Side-chain changes in a minibinder against Phytoplasma thioredoxin

The binder covers a patch of Phytoplasma thioredoxin that runs from the tryptophan beside the active-site cysteines, across a loop bearing threonine, histidine and phenylalanine, to a helix where an isoleucine lies among charged and polar residues.

Target sequence: MSTNKIINYQGQDFKDFINQKGLVLVDFFANWCGPCRKLAPILNELSQSEQGVVIAKVDIDEFRQLAIDHQVTHFPTLVLYKNQQEVARQVGFLEKPALLSFLKAHK

Starting minibinder, 75 residues: MSDAELDRVERRIRRAIRRRDVDRALQLLFGFYERLGKEGPPTRREKRLLYRIERMFRENGFLEEAMSVRQFLEQ

Predicted structure:
């Protein structure tokens, strides 16, 4: 079984970044954020086990204005995209079961 | 951070909030957070400034931004 990859935002056109088949779960995170560090291993697990979703990350210490433009003021914030449109968001840390339920509601 | 640096952060954030330039206020705040994260736990003086920034946002009707400062203080 090959290991899925988490894609990291690199400054490209954001519409292109979220232009993936199926769901895209974007984690807006900050390096100073403790709950963000707790979420990282959960996202790694999901990237390997969950089909139909691409896990993506935005480092807001590099891309502050992107977070501000998306009205993200709490970290972490998870934004779920389908067909390049935001369909849901979750503010704050979620344990894996709650995160799976969040994804399932939109598959 | 030095007292002079903290005074400068406070002045700039207060000015941005008074002008209702929330984008600028958040840029300054996130920069302050990044700086604090490199130093270890915030000092008492740094925490007092964060409480004042929270109040500035709240008193000017920027309630989500005020809550985000509380989140930082409570992590």
């Amino acid at each position: 079984m090959s290991t899925n990859k988490i894609i990291n935002y690199q400054g490209q056109d954001f519409k292109d970044f979220i232009n993936q088949k199926g769901l895209v779960l974007v984690d807006f995170f900050a390096n100073w954020c403790g709950p963000c560090r707790k979420l990282a291993p959960i996202l790694n697990e999901l990237s390997q086990s969950e089909q139909g979703v691409v896990i993506a990350k935005v480092d807001i210490d590099e891309f502050r204005q992107l977070a501000i433009d998306h009205q993200v003021t709490h970290f972490p914030t998870l934004v779920l995209y389908k067909n390049q449109q935001e369909v849901a968001r979750q503010v704050g840390f979620l344990e894996k079961p709650a995160l799976l339920s969040f994804l399932k509601a939109h598959k | 951070m030095s007292d002079a640096e903290l005074d400068r952060v406070e002045r700039r954030i207060r000015r941005a909030i008074r002008r209702r330039d929330v984008d600028r206020a958040l840029q300054l705040l996130f920069g302050f957070y990044e700086r604090l994260g490199k130093e270890g736990p915030p000092t008492r003086r740094e925490k007092r400034l964060l409480y004042r920034i929270e109040r500035m946002f709240r008193e000017n009707g920027f309630l989500e931004e005020a809550m985000s400062v509380r989140q930082f203080l409570e992590q």

All structures and effects on binding described here are computed predictions, not measurements.

In the starting model, binder helix 2 sets Asp23, Leu26, Gln27 and Phe30 around target Ile68, while its Tyr33 meets target Trp32 and its Glu34 pairs with target Arg64. From binder helix 4, Ser68, Gln71 and Phe72 rest against target Thr73, His74 and Trp32, respectively. Each step alters the best design so far, called the parent, and is compared with it.

Step 1. The D23R variant is set against the parent, and its predicted binding is superior. Binder Asp23, on helix 2, hydrogen-bonds to target Gln65 but lies close to the negative charge of target Asp69. Arginine gives up that hydrogen bond, keeps the contact with target Ile68 and forms a salt bridge with Asp69. Turning repulsion into attraction probably explains the gain, though binder Gln75 also settles against target Trp32. D23R is carried forward.

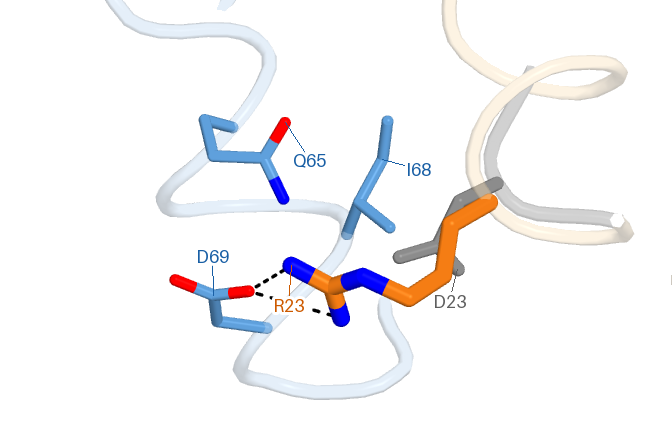
D23R with target Gln65, Ile68 and Asp69, showing the old side chain in gray, the new one in orange and target residues in blue. The close-ups each come from a single predicted structure, whose polar contacts are dashed; the text follows the consensus of the predictions, so the two can differ.

Step 2. Introduced into the parent, Q71Y and F72V produce a large loss in predicted binding. These neighbours on binder helix 4 originally lie against target His74 and Trp32, and the variant cannot be placed reliably on the target. Valine may be too small to cover the tryptophan, or tyrosine too bulky beside the histidine, but the effects cannot be separated.

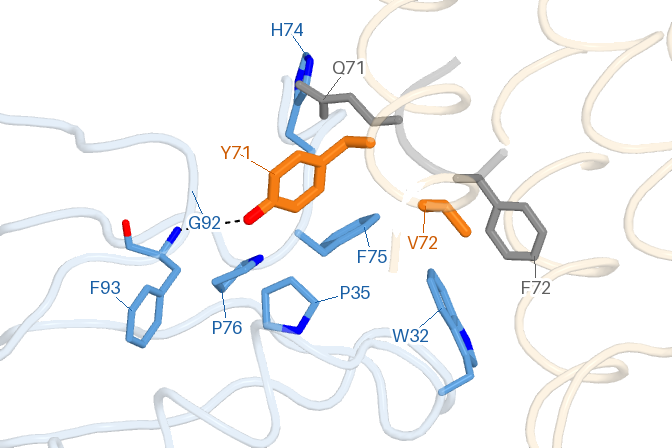
Q71Y and F72V with target residues including Trp32, His74 and Phe75.

Step 3. F30V with E64N is flagged for a large predicted loss of affinity. Binder Phe30 nestles among target Arg64, Ile68 and Phe75, whereas binder Glu64, on helix 4, only grazes target Thr73 and His74. No dependable complex emerges for the variant. Removal of a central aromatic ring is a plausible cause, although neither change is tested alone.

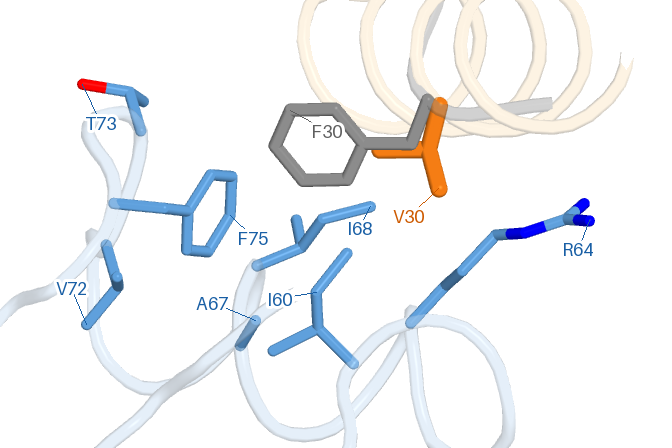
F30V, overlaid on the parent's pose, with target residues including Arg64, Ile68 and Phe75.

Step 4. Relative to the parent, E64T weakens the predicted association. Threonine keeps a marginal contact with target Thr73 but no longer reaches target His74, while binder Phe30 gains a contact with Thr73. These small shifts do not clearly explain the loss.

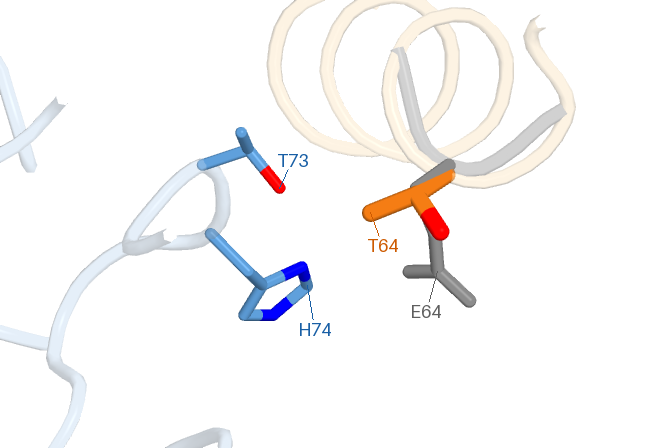
E64T beside target Thr73 and His74.

Step 5. The variant carrying R23F and Q75M is predicted to bind far less well than the parent. Binder Arg23 pairs with target Asp69, and Gln75, at the binder's C-terminus, leans on target Trp32. The variant's position is uncertain, so its contacts cannot be read. Phenylalanine cannot form the salt bridge, which may contribute, but the methionine's share is unknown.

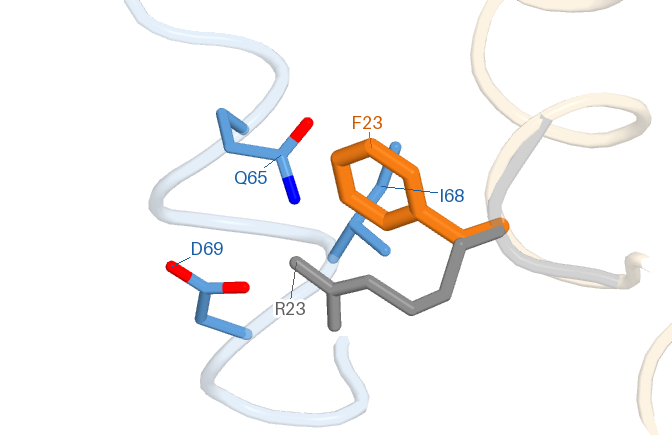
R23F, overlaid on the parent's pose, with target Gln65, Ile68 and Asp69.

Step 6. Placed in the parent, Q75V produces a loss in computed binding. Glutamine lies against target Trp32, whereas valine only brushes target Trp32, Gly34 and Pro35. The short, branched side chain seems to lack the reach needed from the end of the binder.

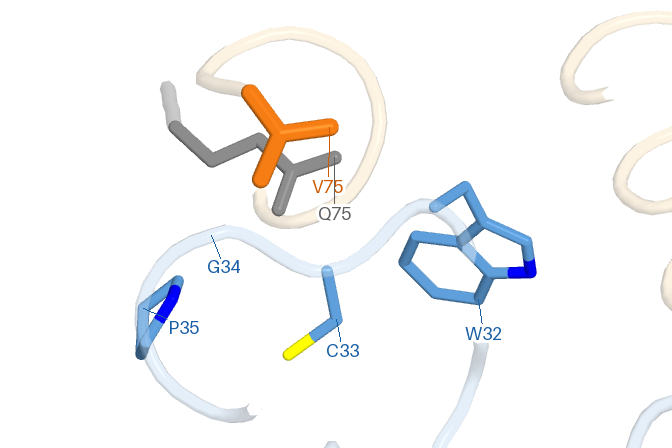
Q75V with target Trp32, Cys33, Gly34 and Pro35.

Step 7. For E34D, the prediction is a large drop in affinity. Binder Glu34, on helix 2, contacts target Asp61 despite their like charges and forms a salt bridge with target Arg64. Aspartate, shorter by a methylene group, loses both the packing and the bridge yet remains near Asp61. It appears to keep the cost of a negative charge without the compensation.

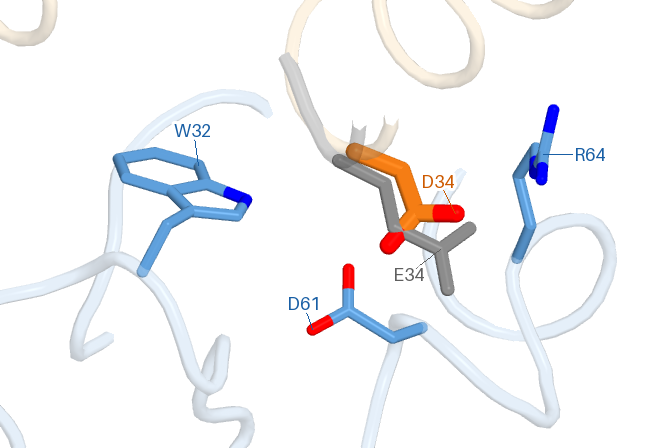
E34D with target Trp32, Asp61 and Arg64.

Step 8. Compared with the parent, E34I weakens the modelled association. Isoleucine still touches target Asp61 and removes the charge repulsion, but it cannot pair with target Arg64. The loss is milder than with aspartate, suggesting that the salt bridge is valuable and that, without it, a neutral side chain is better tolerated than an acidic one.

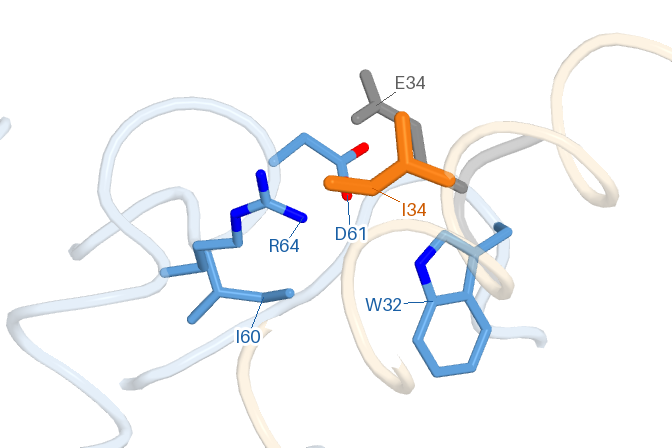
E34I with target Trp32, Ile60, Asp61 and Arg64.

Step 9. Set against the parent, the variant with E34L and F72I shows far inferior predicted binding. Leucine removes the charge that pairs with target Arg64, and isoleucine replaces the aromatic ring that meets target Trp32. The model gives no trustworthy arrangement of the chains, and either change or both could be responsible.

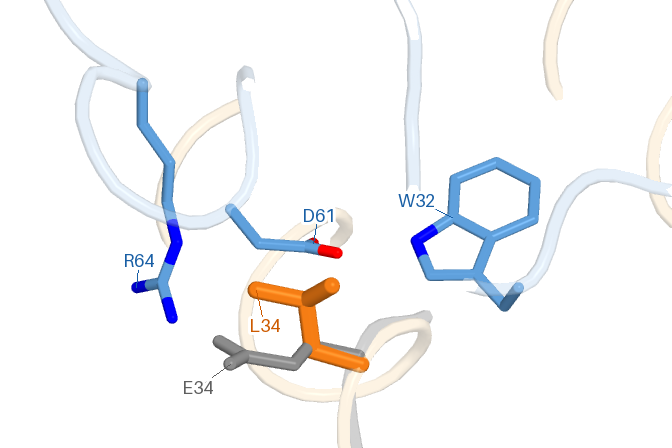
E34L, overlaid on the parent's pose, with target Trp32, Asp61 and Arg64.

Step 10. Introduced together, Q27Y and M67Q produce a gain in predicted binding. On binder helix 2, Gln27 hydrogen-bonds to target Gln65 and touches target Ile68. Tyrosine keeps the Ile68 contact and trades the Gln65 bond for packing and a backbone hydrogen bond with target Arg64. On binder helix 4, Gln67 sits against target His74, which methionine scarcely reaches. A broad ring plausibly suits the isoleucine and the arginine's aliphatic stem, but credit cannot be assigned to either change. Both are carried forward.

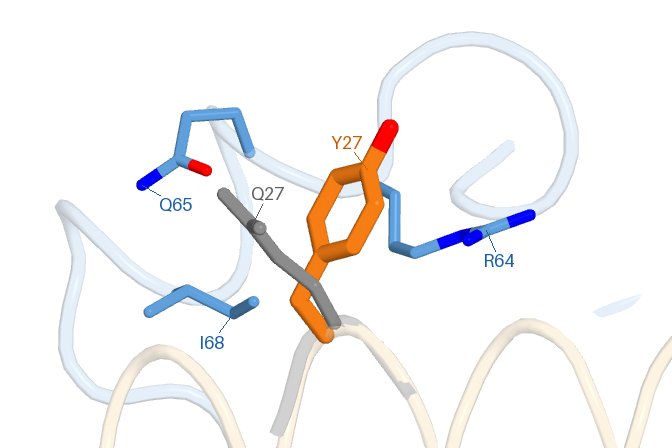
Q27Y with target Arg64, Gln65 and Ile68.

Step 11. G31Y is flagged for a predicted loss of affinity. Binder position 31, on helix 2, makes only glancing contact with target Arg64 as either glycine or tyrosine. Elsewhere, binder Tyr27 loses its backbone hydrogen bond with Arg64, and binder Gln75 loses a bond to the target Trp32 backbone that is present in this parent. The added bulk may shift the binder without supplying a useful contact.

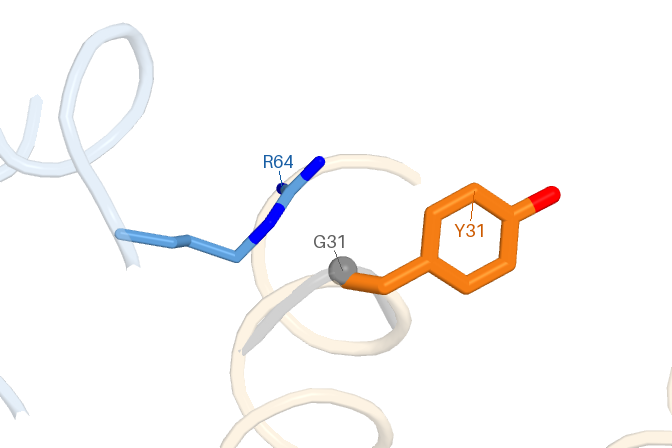
G31Y beside target Arg64.

Step 12. Relative to the parent, G37N greatly weakens the predicted association. Further along binder helix 2, asparagine presses against target Trp32, which glycine hardly contacts. However, binder Gln71 loses its packing with target His74, and binder Gln75 loses its hydrogen bond to the Trp32 backbone. Filling this space apparently unsettles the binder's C-terminal end.

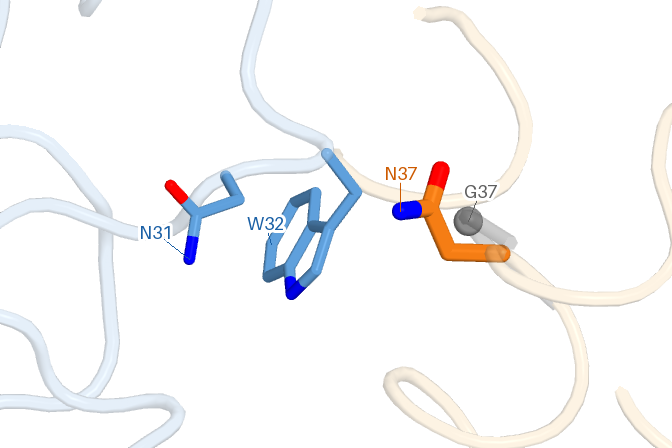
G37N with target Asn31 and Trp32.

Step 13. The variant combining Q71L and Q75L is far inferior to the parent in computed binding. Binder Leu71 still meets target His74, and binder Leu75 contacts target Trp32 and Pro35, but the hydrogen bonds from Gln75 to the backbone of target Trp32 and Gly34 disappear. Binder Leu26 and Gln67 also lose their packing with target Thr73 and His74, respectively. Nonpolar contact seems a poor substitute for the amides, although the individual effects are unresolved.

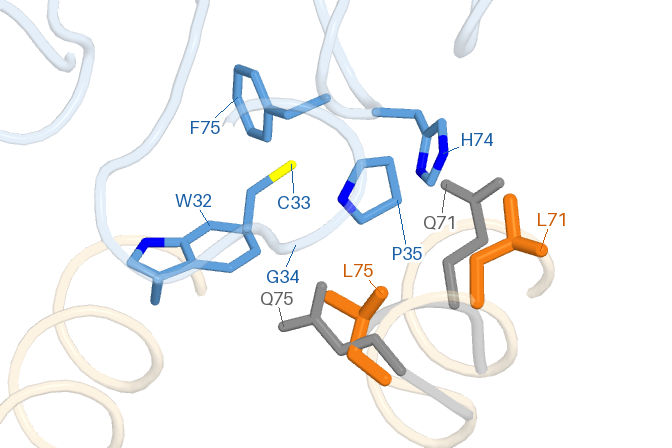
Q71L and Q75L with target residues including Trp32, Gly34, Pro35 and His74.

Step 14. In the parent, R23L and Y27F together produce a large loss in expected binding. Leucine cannot reproduce the salt bridge to target Asp69, and phenylalanine strips the hydroxyl from the ring that lies on target Arg64 and Ile68. With no reliable placement of the variant, the importance of the hydroxyl cannot be separated from that of the charge.

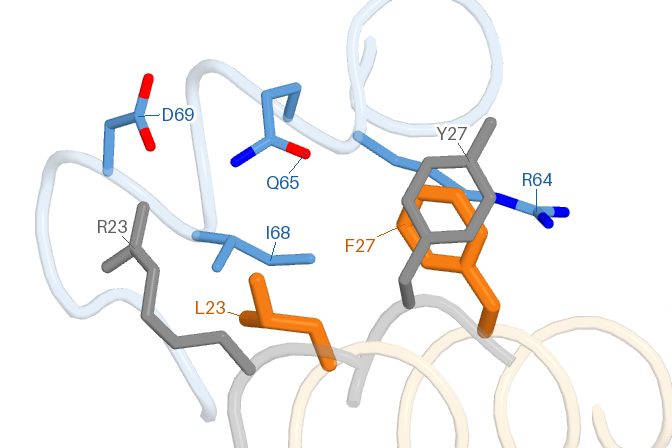
R23L and Y27F with target Arg64, Gln65, Ile68 and Asp69.

Step 15. For Q67G, the prediction is a gain in affinity. Binder Gln67 rests on target His74, whereas glycine leaves only a faint contact. The contacts do not explain the improvement, and glycine usually destabilizes a helix. One possibility is that removing the side chain lets helix 4 sit more comfortably against the target loop. Q67G is carried forward.

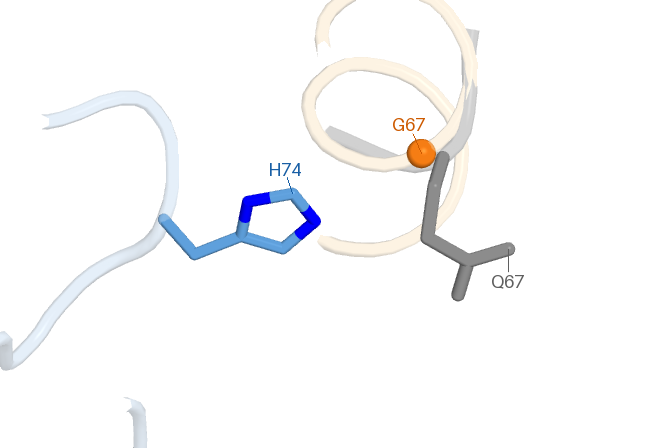
Q67G beside target His74.

Step 16. Compared with the parent, G31I and S68H greatly weaken the modelled association. Binder Ser68 fits against target Thr73, hydrogen-bonds to its backbone and also makes a backbone hydrogen bond with target His74, while binder Gly31 just skims target Arg64. The variant has no well-defined binding mode. Histidine may be too large for the serine's niche, but the earlier G31Y result suggests that bulk at position 31 could also contribute.

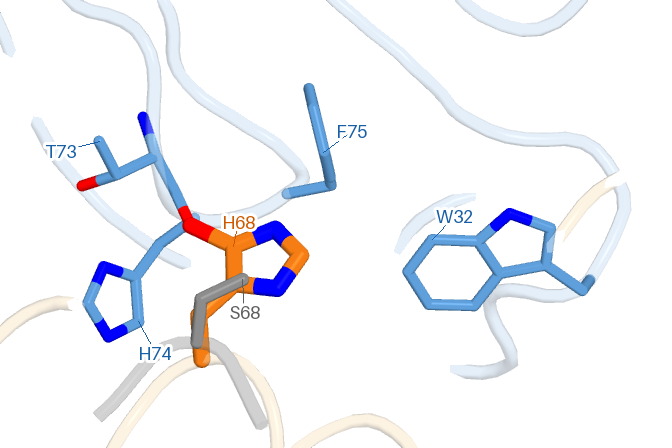
S68H with target Trp32, Thr73, His74 and Phe75.

Step 17. The G67L variant is set against the parent, and its predicted binding is inferior. Like glycine, leucine makes only marginal contact with target His74, so the larger side chain adds no packing there. The result fits a preference for free space at this position, although the contacts give no direct reason.

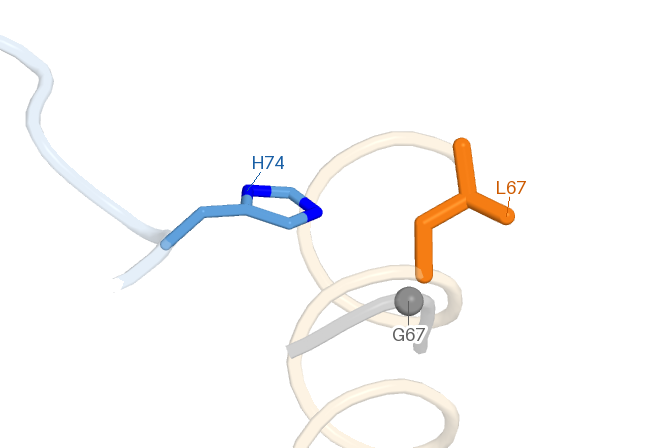
G67L beside target His74.

Step 18. Introduced into the parent, R23W and F72H produce a large loss in predicted binding. Tryptophan removes the positive charge facing target Asp69, and histidine puts a smaller, more polar ring where phenylalanine meets target Trp32. The resulting complex is too uncertain to interpret, and neither change can be singled out.

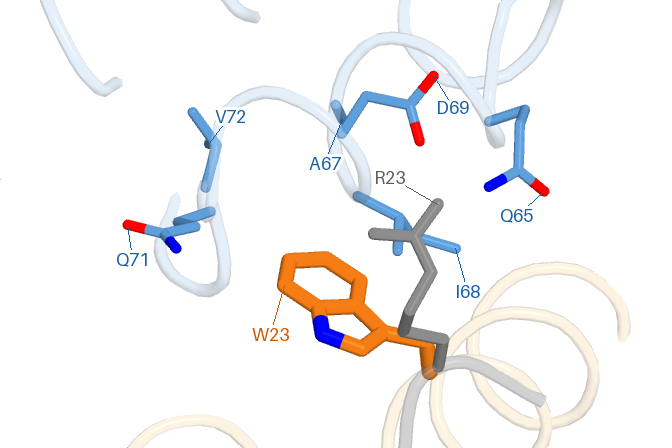
R23W, overlaid on the parent's pose, with target residues including Gln65, Ile68 and Asp69.

The best design overall is the one from step 15, which is predicted to bind far better than the start. It differs from the starting sequence by D23R, Q27Y and M67G, and its interface is modelled with confidence.

Final sequence: MSDAELDRVERRIRRAIRRRDVRRALYLLFGFYERLGKEGPPTRREKRLLYRIERMFRENGFLEEAGSVRQFLEQ

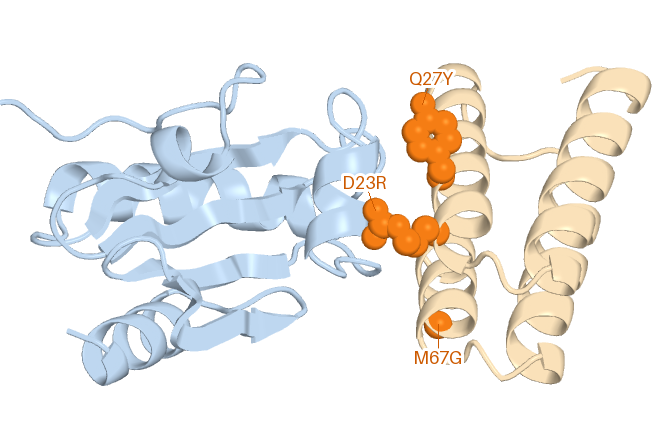
The final complex, with the target in pale blue, the binder in pale orange and the side chains that differ from the start as orange spheres.

Along binder helix 2, the predictions favor a hydrophobic centre flanked by complementary charges. Leu26, Tyr27 and Phe30 surround target Ile68, with the aromatic rings also lying against target Arg64. At one end, arginine at binder position 23 pairs with target Asp69. At the other, glutamate at position 34 has the length and charge to pair with target Arg64.

Toward the active site, the favored design covers target Trp32 with binder Tyr33, Phe72 and Gln75. It meets the target loop from Thr73 to Phe75 with polar side chains that can bond to backbone, namely a small serine at binder position 68 and a glutamine at 71. Support for binder Tyr27, Phe30, Ser68, Gln71 and Phe72 comes from modelled contacts and paired changes, while Leu26 and Tyr33 are never varied.

The predictions favor glycine over the larger residues tried at binder positions 31, 37 and 67, even where a side chain adds contact. They disfavor giving up either salt bridge, shortening binder Glu64 to threonine, and replacing the terminal glutamine with a nonpolar residue.